# Shaping a minibinder against a C-type lysozyme inhibitor domain

Our target is a C-type lysozyme inhibitor domain-containing protein.

Target sequence: MKKWLLAASLAAICGGAFGAPLHLDDVQTKNRQTRKYTCATGRILHVTYWNTANGQSFALVPVKGKQLLFVNTIAASGAKYQAGSYTWWTKGPRADLYDATAGENAPPVLSDCITLNR

Starting minibinder: NSSDELKELIEEIIDAILYFIMLLTRYMEAAGGPSSRQRKLYNQIKDAAGEAIQELLELEEENN

In silico complex, binder last:
Amino acid sequence: MKKWLLAASLAAICGGAFGAPLHLDDVQTKNRQTRKYTCATGRILHVTYWNTANGQSFALVPVKGKQLLFVNTIAASGAKYQAGSYTWWTKGPRADLYDATAGENAPPVLSDCITLNR
Amino acid sequence: NSSDELKELIEEIIDAILYFIMLLTRYMEAAGGPSSRQRKLYNQIKDAAGEAIQELLELEEENN
Repeated sequence: MKKWLLAASLAAICGGAFGAPLHLDDVQTKNRQTRKYTCATGRILHVTYWNTANGQSFALVPVKGKQLLFVNTIAASGAKYQAGSYTWWTKGPRADLYDATAGENAPPVLSDCITLNR
Repeated sequence: NSSDELKELIEEIIDAILYFIMLLTRYMEAAGGPSSRQRKLYNQIKDAAGEAIQELLELEEENN
């Protein structure tokens, strides 16, 4: 299936108004930012963040060769983003990736990921 | 030019996708706890959205 067609279909559903183009300037997400992380194993990740005007945040995080869309959730410290069983937990320039299926005391799947964009 | 128009369209599509996911997330939170079927569908929709956004970002980069 053409990937472009999937994206166009989703946009049509979200548009809601027939006969006029969707005017997303009124509902646009705030700044898109891509951060480069270097994790403890030397692995490099590029994570893209979006914030909406309504306060919802998203992260696109590469996990096992796929880009997963994480949705921000409330956290006592830092910011937690969730996708399925995965949690991407950021605290300042540091982040870890956890997998809930690994057990409650399991180490992070990716640890000590550091971004140097000050 | 047509390259600038394509990039603008790509950004609008990504914003629409994220707006839809935001609405769906708020519905799931308001429902007093989703059923396992609803949670599965929600995660499937988010996975599809992530894939689509990645492809849109790649297309945008190819046209720079």

Every structure and every change in binding we discuss is computed, and none has been tested by experiment.

## Helix 1 and the target's hydrophobic side chains

We begin by changing the binder's Ala16 to Leu and Tyr42 to Trp, a pair predicted to hinder binding. Ala16, on helix 1, grazes the target's Leu22 and Leu24, and the larger leucine keeps only the light contact with Leu24. On helix 2, Tyr42 brushes target Val71, whereas tryptophan finds no lasting partner. Binder Tyr19 and Arg26 do gain contacts with target His23 and Leu22, but the added bulk itself seems to buy nothing. We keep the starting design.

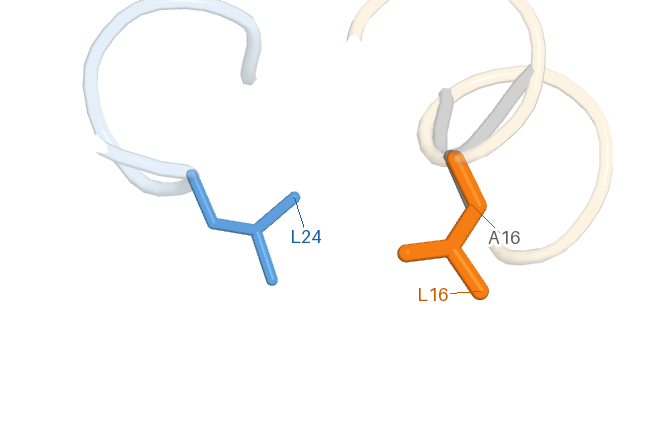
Binder Ala16 to Leu beside target Leu24, with the old binder overlaid on the new pose, the old side chain gray, the new one orange and the target residue blue. Each close-up shows one of several predicted models, with close polar atoms joined by dashes; only those that persist from model to model count as bonds in the text.

Now take Ile21 to Ala with Glu60 to Tyr: the prediction is a far worse binder. Ile21 rests against the target's Phe58 and Leu69, while the short alanine only just reaches Leu69. On helix 2, Glu60 forms a salt bridge with target Arg32, which the uncharged tyrosine merely skims. Binder Leu23 picks up target Phe18, but we have given up both hydrophobic packing and a charge pair, and either loss could be responsible.

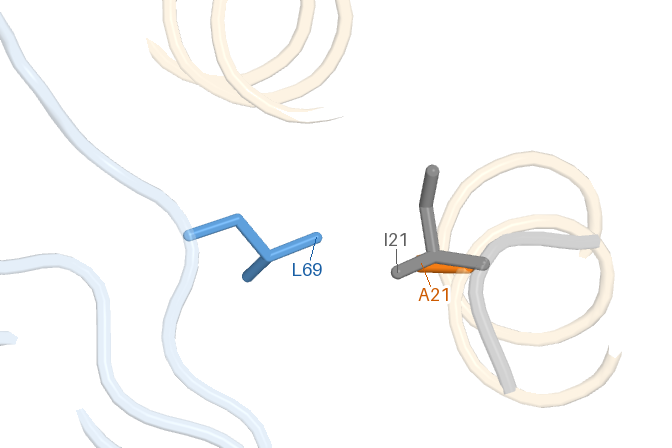
Binder Ile21 to Ala beside target Leu69, with the old binder overlaid on the new pose.

According to the structural model, Leu18 to Gln with Glu55 to Asn greatly decreases binding. In the starting design, Leu18 nestles against the target's Trp50, Phe58 and Leu69, and Glu55 pairs with target Lys3. The variant cannot be placed reliably, so we have no new contacts to read. A polar amide is plausibly a poor match for that oily patch, although the missing charge may matter too.

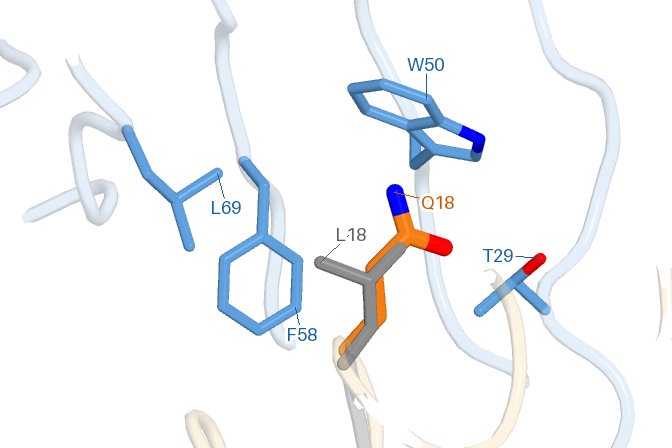
Binder Leu18 to Gln, overlaid on the earlier pose among target Thr29, Trp50, Phe58 and Leu69.

Here Glu12 to Tyr, Thr25 to Phe, Asn43 to Thr and Glu60 to Ser together lower predicted binding sharply. Tyr12 leans on target Leu24, as the glutamate does. Phe25 lies against target Val71 and Thr73, where threonine only grazes Val71, and binder Lys46 also settles against Val71. Meanwhile, position 43 loses a faint contact with target Gly84, and Ser60 gives up the salt bridge to Arg32. That bridge is a suspect, but the mutations come together and we cannot assign blame.

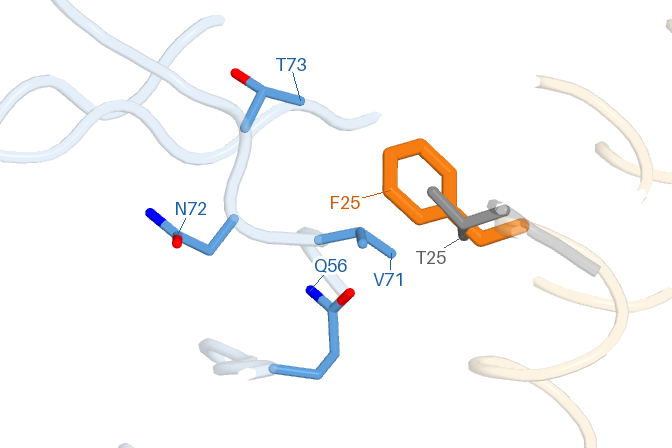
Binder Thr25 to Phe with target Gln56, Val71, Asn72 and Thr73.

## Around target Trp50, Phe58 and Leu69

For this binder, combining Leu18 to Phe, Glu55 to Ser, Leu57 to Phe and Leu59 to Ser is expected to hinder binding severely. No dependable pose emerges. In the starting design, Leu18 and Leu57 both meet target Trp50, Leu57 also lies along Arg32, Glu55 pairs with Lys3, and Leu59 has no regular partner. Phenylalanine is still hydrophobic, so one possibility is that the larger rings do not fit around the tryptophan.

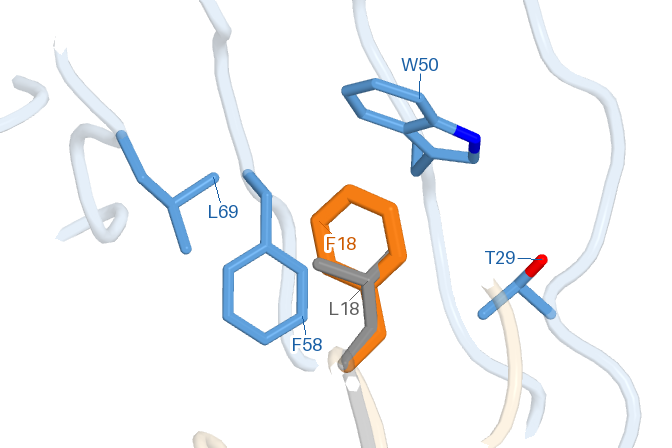
Binder Leu18 to Phe, overlaid on the earlier pose near target Thr29, Trp50, Phe58 and Leu69.

Consider Glu12 to Val, Leu18 to His, Glu55 to Val and Leu57 to Ile: by computation, a much weaker binder. Its position on the target is uncertain, so we cannot follow the original contacts, including that of Glu12 with target Leu24. Histidine would bring a polar ring to the patch that Leu18 occupies. Valine and isoleucine also branch close to the backbone, which may make the helices less stable.

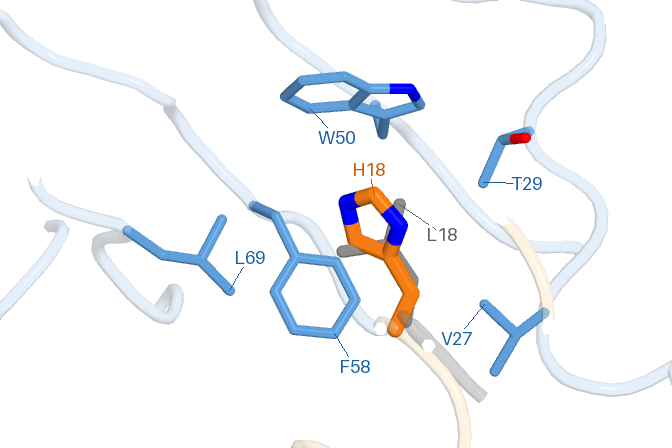
Binder Leu18 to His with target Val27, Thr29, Trp50, Phe58 and Leu69.

In the model, Leu18 to Glu with Phe20 to Val decreases binding by a wide margin. Phe20 originally lies against target Cys14, and Leu18 against the Trp50 patch, but the variant has no trustworthy placement. Burying a carboxylate among nonpolar side chains is costly, which makes Glu18 the likelier cause. The starting design is still the best design so far.

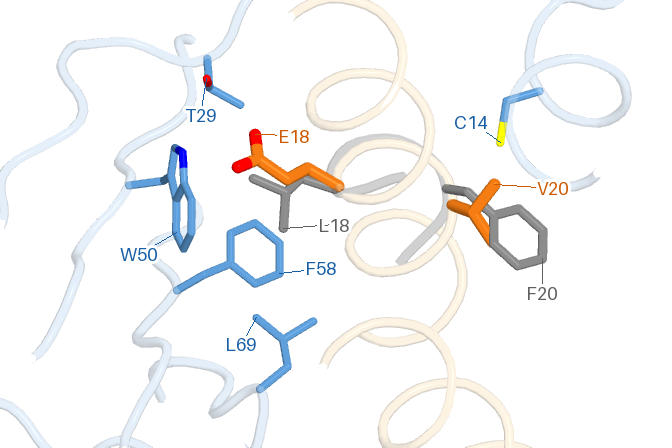
Binder Leu18 to Glu and Phe20 to Val, overlaid on the earlier pose with target Cys14, Thr29, Trp50, Phe58 and Leu69.

## Along the target strand from Lys66 to Val71

Here Ile13 to Arg with Lys46 to Val raises predicted binding. Position 13 has no sustained contact with the target before or after. On helix 2, Lys46 brushes the target's Leu69, Val71, Gln82 and Ala83, whereas valine sits firmly against Leu69. A compact nonpolar group may suit that surface better than a long, charged one. The binder also shifts, gaining a salt bridge from its Glu51 to target Lys66 and losing the one from its Glu11 to target Arg32. We cannot credit either mutation alone, and we carry both forward.

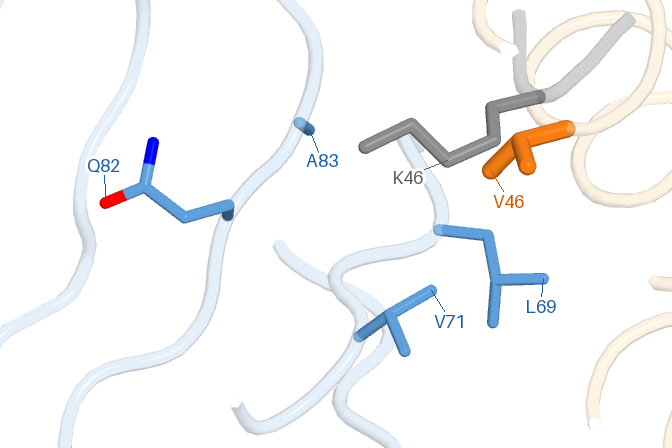
Binder Lys46 to Val with target Leu69, Val71, Gln82 and Ala83.

For this updated binder, Phe20 to Val with Ile21 to Val is predicted to be roughly neutral. Phe20 no longer has a regular partner, and its replacement lightly meets target Leu10 and Cys14. Ile21 contacts target Phe58, while Val21 contacts both Phe58 and Leu69, so the smaller branched side chain still reaches the patch. We keep neither mutation. Notice, though, that Val20 is tolerated here, which strengthens our earlier suspicion of Glu18.

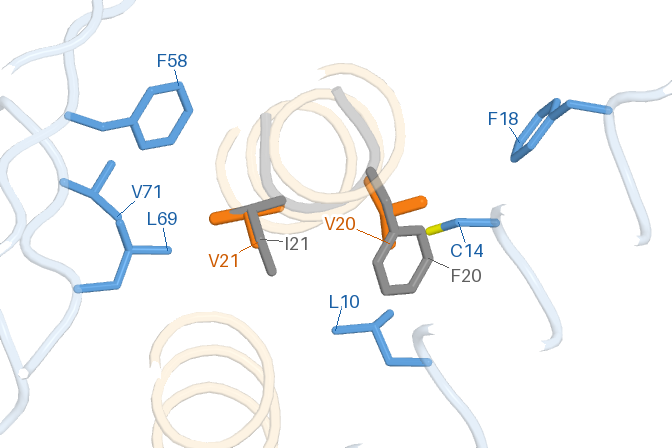
Binder Ile21 to Val and Phe20 to Val with target Leu10, Cys14, Phe18, Phe58, Leu69 and Val71.

Next come Ile45 to Tyr and Gln54 to Ser: probably a neutral change, the calculation says. Neither residue at position 45 engages the target consistently. Serine preserves the contact that Gln54 makes with target Gln67, suggesting that the long amide is dispensable. Binder Leu57 gains a contact with target Arg32, but the best design so far is unchanged.

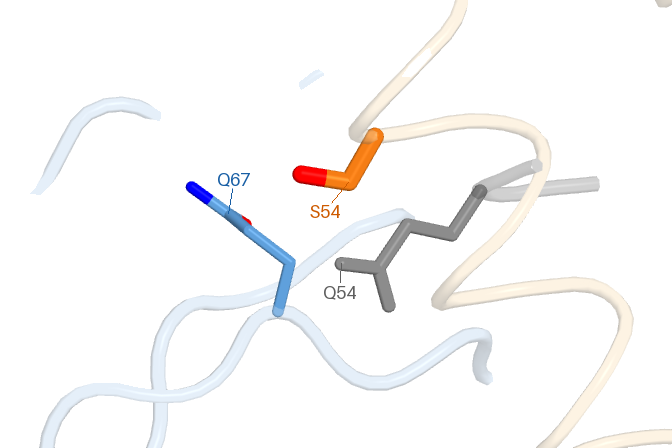
Binder Gln54 to Ser beside target Gln67.

According to the model, Lys7 to Gln with Gly50 to Glu strongly decreases binding. Position 7 has no lasting contact in either form. Gly50, on helix 2, lies just within reach of the target's Leu60, Gln67 and Leu69. Glutamate there presses against Leu68 and Leu69 and forms a hydrogen bond to the Leu69 backbone, while binder Glu51 loses its bridge to target Lys66. Crowding a charge against these leucines may cost more than the hydrogen bond returns.

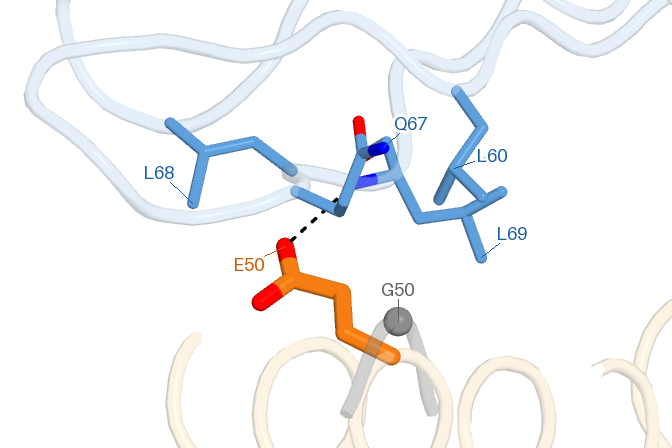
Binder Gly50 to Glu with target Leu60, Gln67, Leu68 and Leu69.

Here Ile21 to Val, Leu24 to Ala, Ala52 to Glu and Glu62 to Ala raise computed binding. The binder repositions, and Val21 again adds target Leu69 to the Phe58 contact. Binder positions 24, 52 and 62 make no persistent contact before or after. Since Val21 also appears in a neutral variant, the contacts alone do not explain this gain. All four mutations join the best design so far.

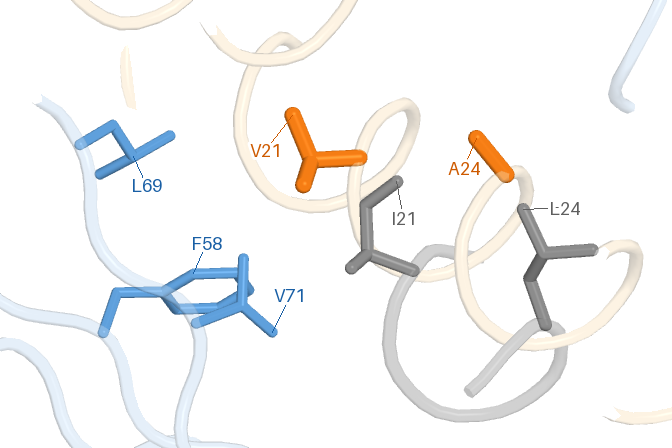
Binder Ile21 to Val and Leu24 to Ala with target Phe58, Leu69 and Val71.

## Near target Thr29 and Arg32

For this binder, Leu18 to Arg with Glu55 to Lys is predicted to hinder binding badly. The model finds no convincing arrangement for the complex. In the best design so far, Glu55 has no regular target partner, while Leu18 still sits against target Trp50, Phe58 and Leu69. That points toward the arginine, whose length and charge seem ill suited to the patch.

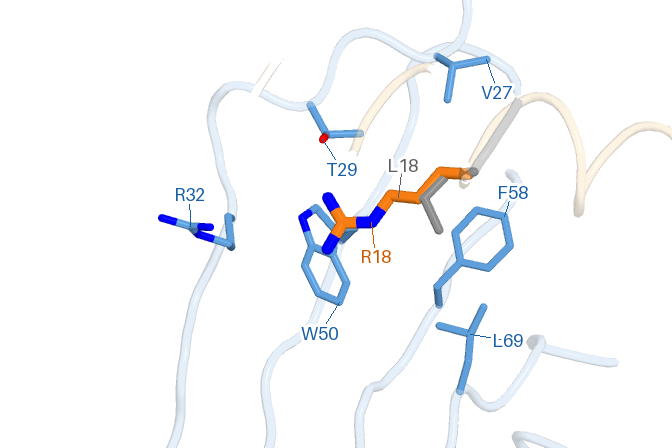
Binder Leu18 to Arg, overlaid on the earlier pose with target Val27, Thr29, Arg32, Trp50, Phe58 and Leu69.

Take Glu11 to Asp, Ile17 to Glu, Tyr27 to Arg and Glu60 to Val: the expected result is about the same binding. Val60 loses the salt bridge and only grazes target Arg32, but Asp11 turns a glancing contact with that arginine into a bridge. One acid may be standing in for the other. Position 17 remains without a partner, and Arg27 newly brushes target Ile13. The pose moves as well, bringing binder Tyr19 against target His23 and binder Leu23 against target Leu22. We leave these mutations behind.

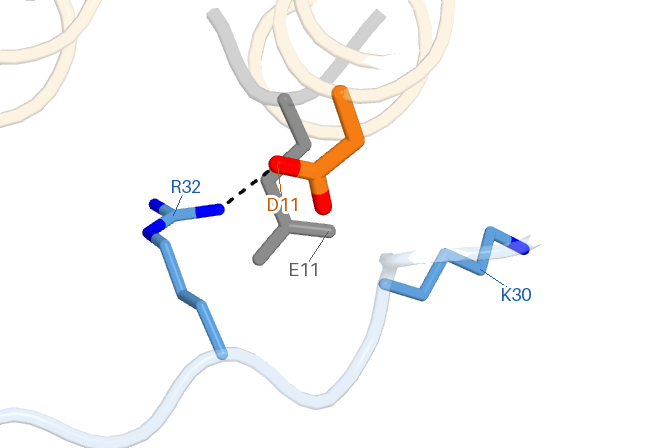
Binder Glu11 to Asp with target Lys30 and Arg32.

In the structural model, Ser2 to Pro, Glu12 to Ser, Asp15 to Glu and Gln44 to Glu leave binding essentially unaffected. Positions 2, 12 and 44 have no consistent hold on the target in either design. Glu15 keeps the hydrogen bond that aspartate makes to target Thr29, so either acid appears able to serve. The best design so far stands.

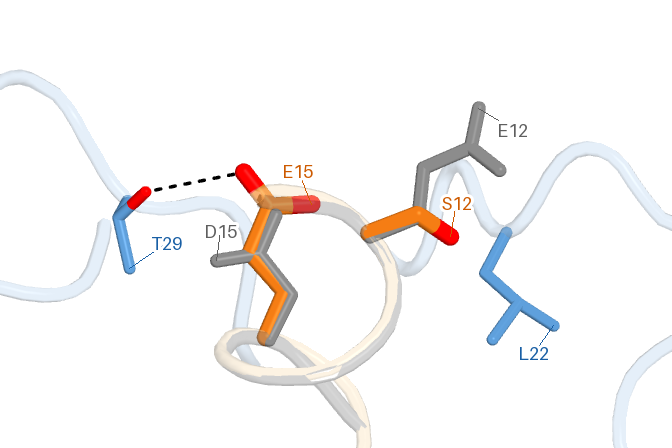
Binder Asp15 to Glu and Glu12 to Ser with target Leu22 and Thr29, the old binder overlaid on the new pose.

## Across the strands bearing target Trp50 and Gln56

Here Glu52 to Phe with Ile53 to Phe lowers modelled binding steeply. Position 52 lacks a stable contact either way. Ile53, on helix 2, fits against the target's Trp50 and Leu69, and phenylalanine extends to Leu60 as well. The binder moves: its Tyr19 gains target His23 and its Met22 gains Val27 and Phe58, but its Leu18 loses Leu69. The larger ring may be disturbing the central packing, a reminder that extra contacts need not mean a better fit.

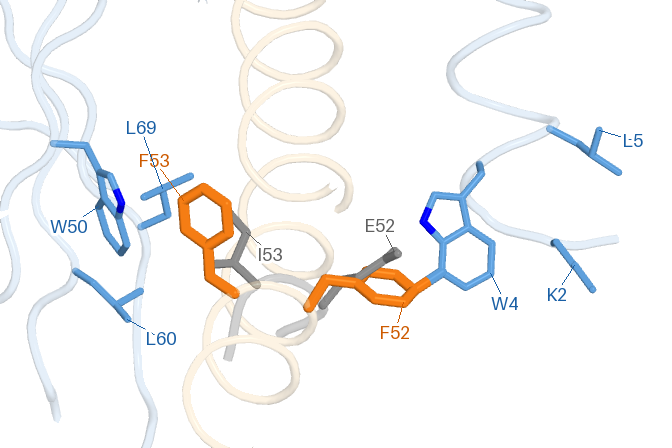
Binder Ile53 to Phe and Glu52 to Phe with target Lys2, Trp4, Leu5, Trp50, Leu60 and Leu69.

For this binder, Arg26 to Gln with Glu29 to Arg is computed to be about neutral. Position 26 trades a faint contact with target Asn54 for closer packing against Leu22. Glu29 has no regular partner, whereas arginine forms hydrogen bonds to target Gln56 and the backbone of Asn72. Binder Met22 also gains target Val27, Thr52 and Phe58. Why these additions bring no predicted benefit is unclear from the contacts, and we do not keep the mutations.

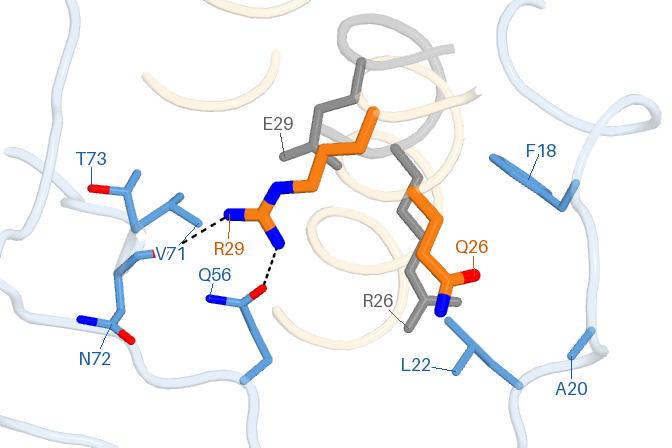
Binder Glu29 to Arg and Arg26 to Gln with target residues including Leu22, Gln56 and Asn72.

## The whole interface

Our best design overall carries Ile13 to Arg, Ile21 to Val, Leu24 to Ala, Lys46 to Val, Ala52 to Glu and Glu62 to Ala. It is predicted to bind better than the starting design, and its interface is modelled with confidence.

Final sequence: NSSDELKELIEERIDAILYFVMLATRYMEAAGGPSSRQRKLYNQIVDAAGEEIQELLELEEANN

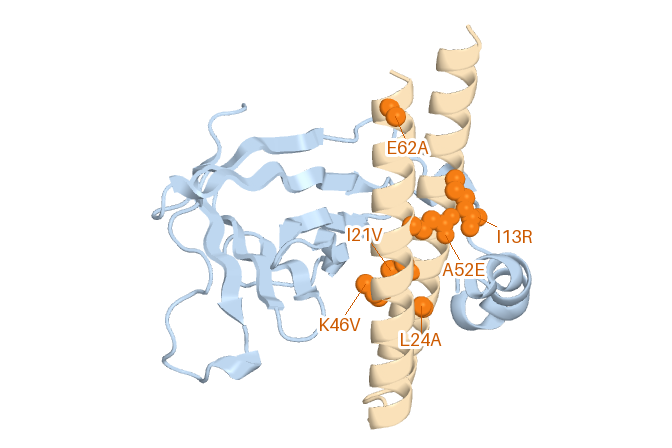
The whole final complex, with the target pale blue, the binder pale orange and the side chains that differ from the start as orange spheres.

So what does this target want? The predictions favor moderately sized aliphatic side chains against its Trp50, Phe58 and Leu69. The binder supplies Ile14, Leu18 and Val21 from helix 1, and Val46 and Ile53 from helix 2. Nearby, binder Tyr19 covers target Leu22 and Val27, and binder Met22 meets target Gln56.

Around that core, the predictions favor Asp or Glu at binder position 15 for target Thr29, Glu51 for target Lys66, and an acid within reach of target Arg32, from position 60 or perhaps 11. Position 54 accepts Gln or Ser beside target Gln67.

Because the mutations always come in groups, our cautions are inferences. Every variant that replaces Leu18 is predicted to be far worse, whether the newcomer is polar, charged or aromatic. The models also disfavor variants with alanine at 21, glutamate at 50 or phenylalanine at 53, and those that leave target Arg32 without a salt bridge. They favor keeping Leu18, leaving position 50 small, and placing charges around a snug, nonpolar center.